The site posed a problem of mixed chemistry: a binder had to cover hydrophobic side chains on a helix and a nearby strand while accommodating the charged residues set among them. The target was biotin--[biotin carboxyl-carrier protein] ligase from Ferrimicrobium, possibly a single domain of it, and the binder was a nanobody. All structures and outcomes described here were predictions, with no measurements behind them.

Target sequence: MDSTTPWRIILLDETESTNRTMIDRFARISLERLVVVADHQVAGRGRRGRSFYDIPRSGLACSVLVHLPRQAAINLLPLAVANAAVLAVRALGASGIVLKWPNDLMVGGGKLGGILVDGSFDGTTYQGVLGLGLNLTATPTLVDGRTLSRLIDTLDGYTGEDFFLLRDTLLLNYLRELNDQILRLLEGRTESVLASYREFSSTLGRQVRILRPEGEVIGLAEDVDQEGCLVVKTVSGRIALHVGDVEHLGVVGDL

Starting nanobody sequence: EVQLVESGGGQVETGGSLRLSCQASGSISRIDLMAWFRQRPGKEREFVATIIIEFDLTTYGSSVKGRFTISRDNAKSTVYLQMNSLKPEDTAVYYCYAFTRGRRSWGQGTQVTVSS

Residues were numbered sequentially along each chain, without an antibody scheme. Each variant was built on and compared with the baseline, the best design up to that point.

Mutating Leu33 to Ile in the binder's CDR1 was predicted to strengthen binding greatly. Leucine had rested against target Leu165, Asp168 and Thr169, whereas isoleucine met Thr169 and Leu172. Since the two are equal in size and both hydrophobic, the gain probably came from shape, with branching nearer the backbone fitting the helix better. This variant became the baseline.

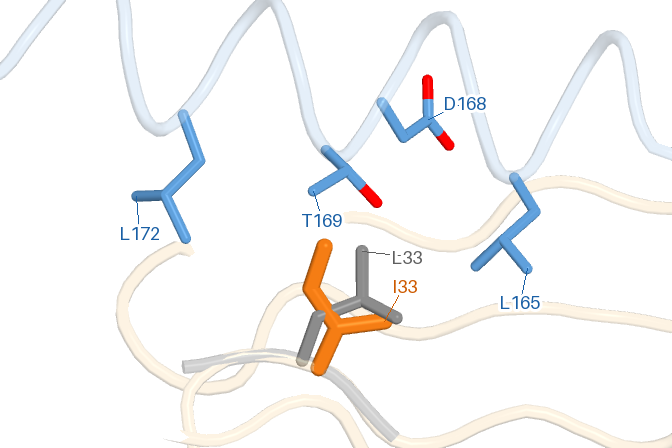
Leu33 to Ile, with the old side chain in gray, the new one in orange, and target Leu165, Asp168, Thr169 and Leu172 in blue. Throughout, dashed lines are the polar contacts of just the one model drawn; the text follows the consensus of the predictions, so the two can differ.

The variant carrying Glu54 to Asp in CDR2 ranked lower and was set aside. Both acids formed a salt bridge with target Arg176, so the contacts did not explain the difference, although the shorter side chain may have reached its partner less comfortably.

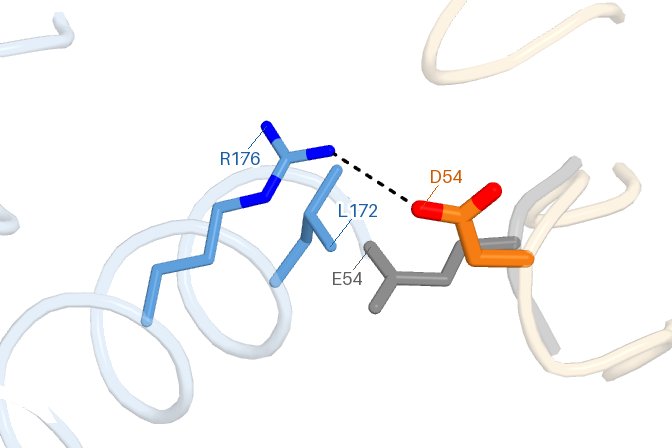
Glu54 to Asp, beside target Leu172 and Arg176.

Together, Leu57 to Trp and Thr59 to Tyr in CDR2 sharply reduced predicted binding. In the baseline, Leu57 lay against target Ile9 and Leu11, while Thr59 touched target Phe164 and hydrogen-bonded to Asp168. The variant could not be placed reliably on the target. Two large rings may have crowded this area, but their effects could not be separated, and neither was kept.

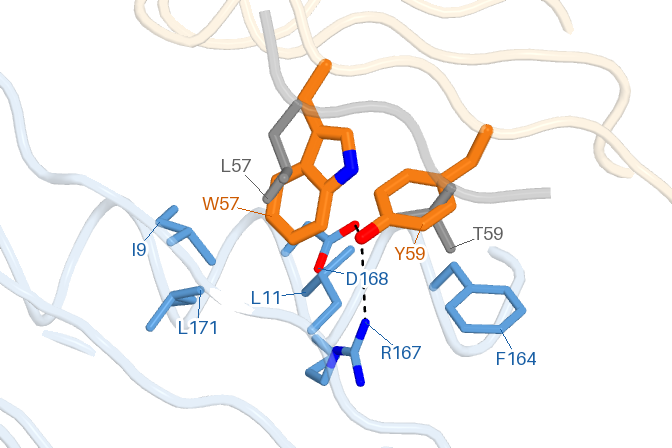
Leu57 to Trp and Thr59 to Tyr, with target Ile9, Leu11, Phe164 and Asp168.

Changing Ile33 to Asp was predicted to impair binding severely. Isoleucine had contacted target Thr169 and Leu172, but no dependable binding geometry emerged with aspartate. Burying a carboxylate on this surface, close to the target's own Asp168, was a likely cost. Ile33 stayed.

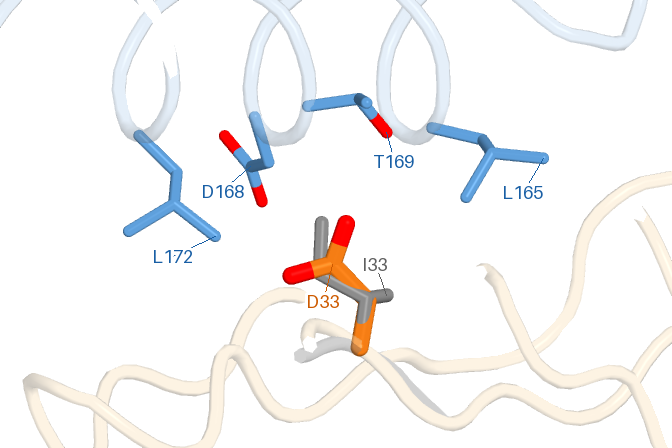
Ile33 to Asp, overlaid on the earlier design's pose, with target Leu165, Asp168, Thr169 and Leu172.

A variant combining Glu54 to Met with Phe55 to Leu in CDR2 ranked far lower and was discarded. Methionine only grazed target Arg176, where glutamate had made a salt bridge. Phe55 had spanned target Trp7, Ile9, Leu172 and Leu175, of which leucine reached only Ile9. Binder Ile33 also shifted from target Leu172 to Asp168. Poorer coverage of the hydrophobic patch was a plausible cause, though neither mutation was tested alone.

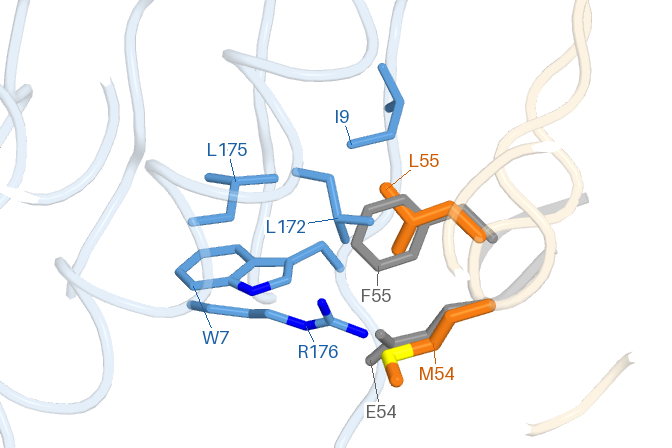
Glu54 to Met and Phe55 to Leu, with target Trp7, Ile9, Leu172, Leu175 and Arg176.

With Tyr97 to Phe and Phe99 to Tyr in CDR3, predicted binding was improved. Each ring kept its partner, position 97 against target Leu165 and position 99 against target Thr169. Elsewhere, binder Arg104 gained contact with target Gly157, and binder Arg101 came near the similarly charged target Arg176. Removing a hydroxyl beside a leucine and adding one beside a threonine may have matched local polarity better, but neither mutation could be credited separately. Both entered the baseline, joining Ile33.

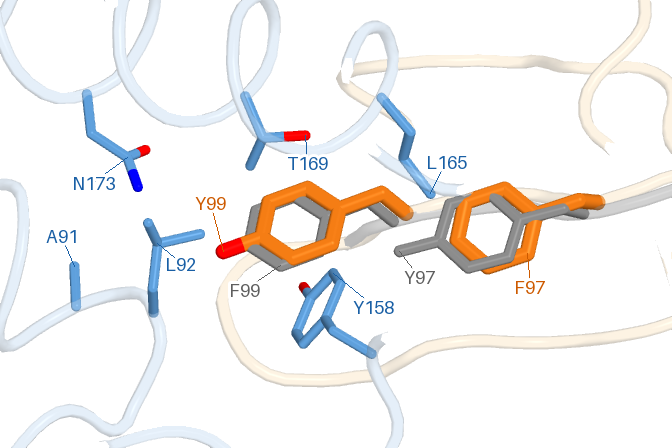
Tyr97 to Phe and Phe99 to Tyr, with target Leu92, Tyr158, Leu165, Thr169 and Asn173.

Pairing Asp32 to Leu in CDR1 with Tyr99 to His was predicted to be very harmful. Leucine preserved the contact with target Leu172 but could not form aspartate's salt bridge to Arg176, while histidine still met target Thr169. The missing charge pair was the most visible explanation, although the smaller ring might also have contributed. The baseline stood.

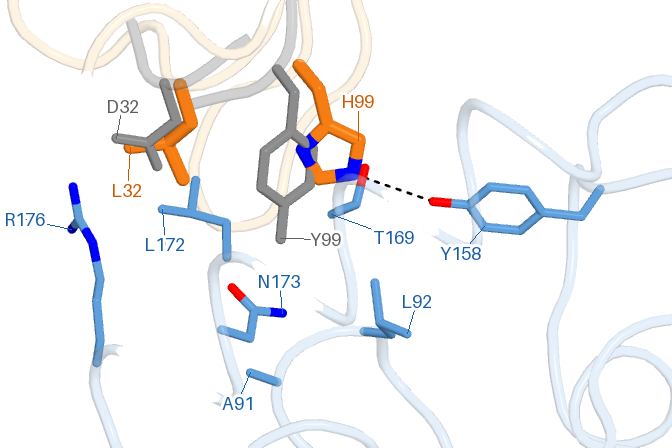
Asp32 to Leu and Tyr99 to His, with target Thr169, Leu172, Asn173 and Arg176.

Introducing Thr59 to Tyr alongside Arg101 to Asp in CDR3 was predicted to weaken binding greatly. Tyrosine retained threonine's interactions with target Phe164 and Asp168, adding packing against Leu11 and Asp168 and a hydrogen bond to Arg167. Asp101 made no lasting contact, whereas Arg101 had been near target Arg176.

Other binder residues responded as well: Arg30 approached target Arg176, Tyr99 hydrogen-bonded to target Asn173, Lys65 lost a salt bridge with target Asp13, and Arg104 no longer packed against target Gly157. Richer local contacts may therefore have come at the expense of the wider fit. Neither mutation was retained.

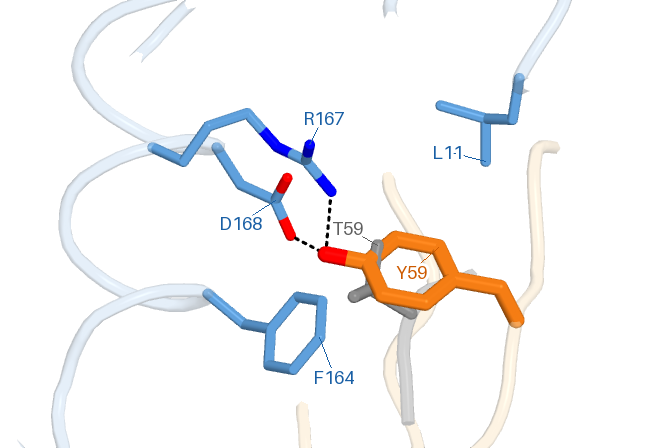
Thr59 to Tyr, with target Leu11, Phe164, Arg167 and Asp168.

The variant with Ile33 to Tyr and Leu57 to Phe ranked much lower and was dropped. In this baseline Ile33 sat against target Asp168 and Thr169, and tyrosine additionally reached Leu165. Phenylalanine kept leucine's partners, target Ile9 and Leu11, while binder Tyr99 gained contact with target Leu92 and a hydrogen bond to Asn173. These contacts did not account for the decline, though a ring at position 33 may have been too bulky.

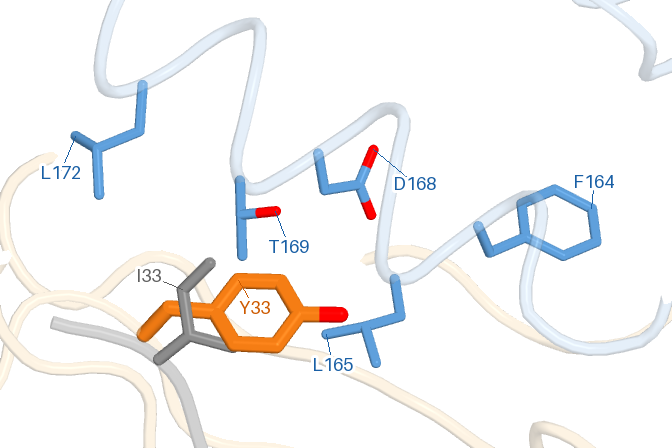
Ile33 to Tyr, with target Phe164, Leu165, Asp168, Thr169 and Leu172.

Phe55 to Tyr left predicted binding essentially unchanged. The ring still covered target Trp7, Ile9 and Leu172, though no longer Leu175. The patch seemed to tolerate a hydroxyl when the aromatic surface was preserved, but without any advantage, so Phe55 remained.

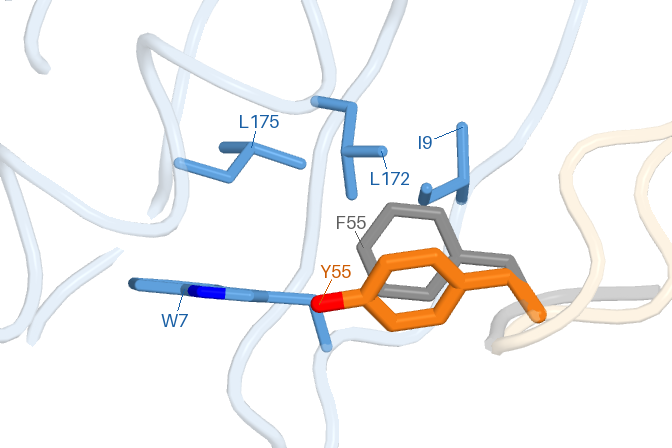
Phe55 to Tyr, with target Trp7, Ile9, Leu172 and Leu175.

The combination of Glu54 to Leu and Leu57 to Phe was predicted to be harmless, but brought no gain and was not adopted. Leu54 gave up the salt bridge to target Arg176 and only brushed that residue and Leu172. Phe57 added target Asp168 to the existing contacts with Ile9 and Leu11. Either the charge at position 54 was dispensable or phenylalanine compensated for its loss. The tolerance of Phe57 here also pointed to Tyr33 as the likelier liability in the earlier pair.

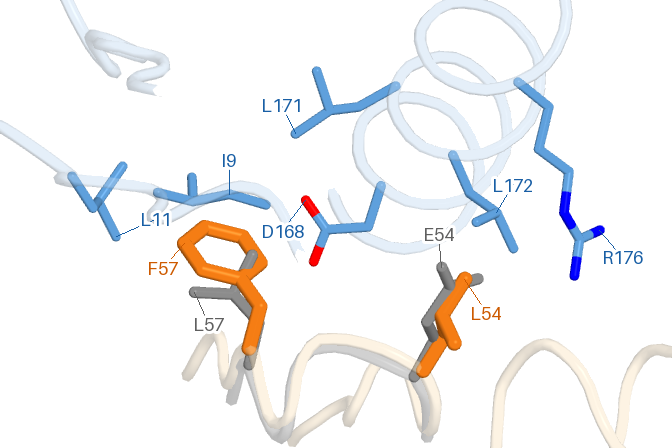
Glu54 to Leu and Leu57 to Phe, with target Ile9, Leu11, Asp168, Leu172 and Arg176.

When Thr50 to Arg was combined with Thr59 to Leu in CDR2, predicted binding was greatly reduced. Thr50 had lightly touched target Leu165 and Asp168, and Thr59 had engaged target Phe164 and Asp168. No reliable complex was obtained for the variant. Arginine may have lacked room, and leucine could not supply threonine's hydrogen bond, but the cause remained unresolved. Both threonines stayed.

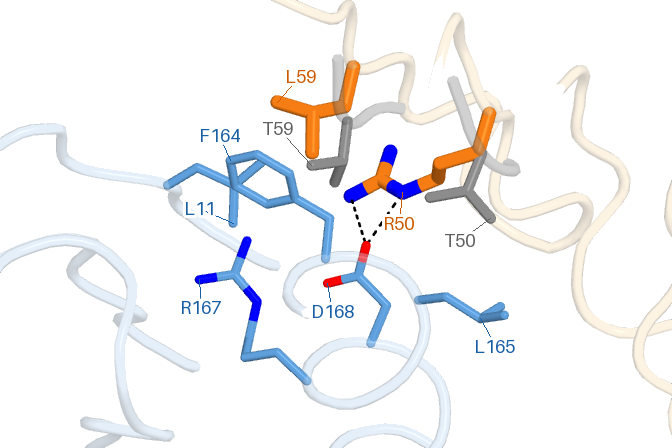
Thr50 to Arg and Thr59 to Leu, with target Leu11, Phe164, Leu165, Arg167 and Asp168.

After mutation of Arg101 to Glu, the design ranked about level with the baseline, which was kept. Reversing the charge removed a possible repulsion from target Arg176, yet glutamate found no stable partner. Charge at this position apparently mattered little, which suggested that Tyr59 had been more costly than Asp101 when they appeared together.

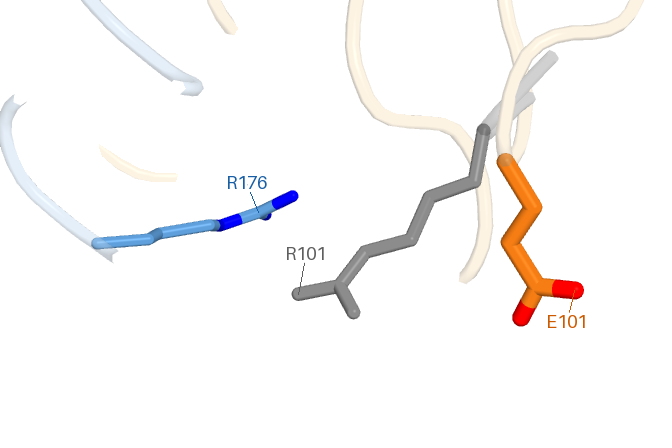
Arg101 to Glu, shown with target Arg176.

On its own, Asp32 to Asn was predicted to weaken binding severely, and it was not carried forward. Asparagine maintained contact with target Leu172 but lost the salt bridge to Arg176, and binder Arg101 was no longer near that arginine. Because the amide nearly matches the acid in size and shape, this was the clearest sign that position 32 needed its negative charge, in keeping with the earlier leucine variant.

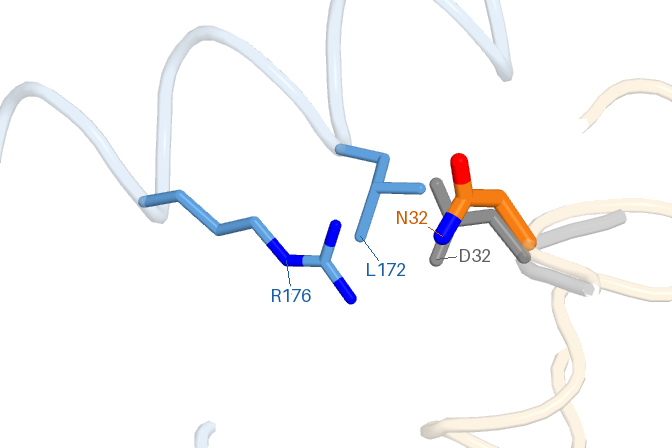
Asp32 to Asn, beside target Leu172 and Arg176.

Glu54 to Gly ranked far below the baseline and was rejected. The salt bridge with target Arg176 disappeared, and glycine made no persistent contact in its place. Since leucine had been tolerated here alongside Phe57, charge alone was an incomplete explanation. Glycine may also have loosened the loop that presented binder Phe55 to the target.

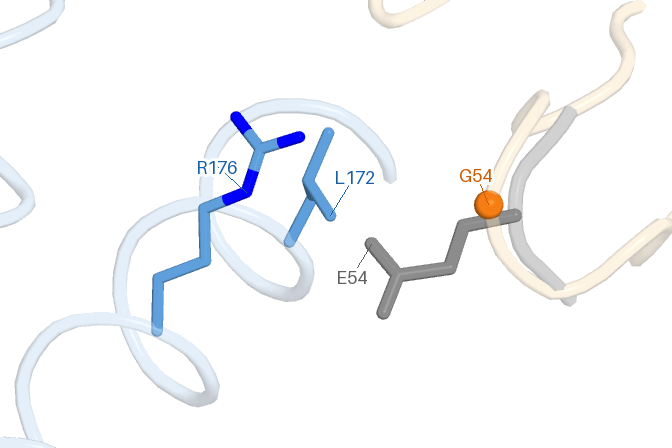
Glu54 to Gly, with target Leu172 and Arg176.

For Leu57 to Val, predicted binding was about the same, and leucine was retained. Valine still reached target Ile9 and Leu11, suggesting that this strand accepted hydrophobic partners of somewhat different sizes.

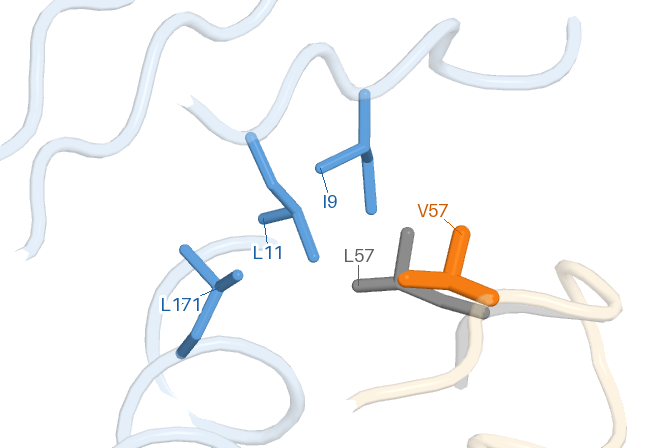
Leu57 to Val, with target Ile9, Leu11 and Leu171.

The best design overall carried Leu33 to Ile, Tyr97 to Phe and Phe99 to Tyr. It ranked far higher than the starting nanobody, and its interface was predicted with confidence.

Final nanobody sequence: EVQLVESGGGQVETGGSLRLSCQASGSISRIDIMAWFRQRPGKEREFVATIIIEFDLTTYGSSVKGRFTISRDNAKSTVYLQMNSLKPEDTAVYYCFAYTRGRRSWGQGTQVTVSS

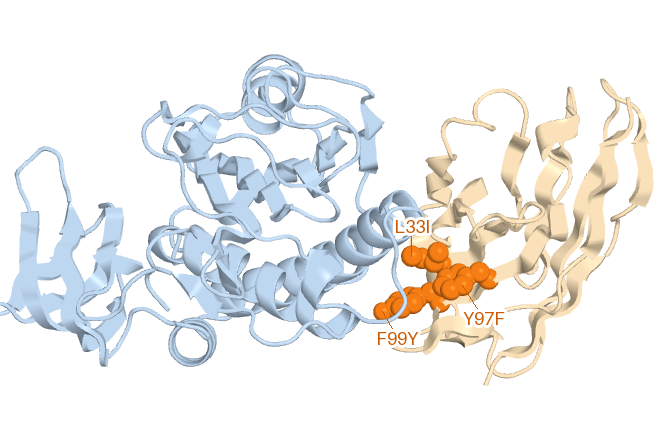
The whole final complex, with the target in pale blue, the binder in pale orange and the side chains that differ from the start as orange spheres.

Taken together, the predictions favored a binder that fitted the target's helix closely and paired an acid with its Arg176. In CDR1, this meant aspartate at position 32 and a compact, branched hydrophobic residue at 33, with isoleucine the best of those tried. In CDR2, they favored an aromatic ring at 55 over target Trp7, Ile9 and Leu172, and a leucine, valine or possibly phenylalanine at 57 against target Ile9 and Leu11. Glutamate remained a sound choice at 54, although its charge was less clearly needed than that of Asp32. Small threonines were preferred at 50 and 59, on the evidence of paired mutations only. In CDR3, Phe97 and Tyr99 were favored as a pair against target Leu165 and Thr169, while the charge at binder position 101 made little difference.

The predictions argued against neutralizing binder position 32, placing an acid at 33, or shortening 54 to aspartate or glycine. Less directly, they also disfavored shrinking the side chain at 55 and adding bulk at 33, 50 or 59, even where the larger residue made additional contacts.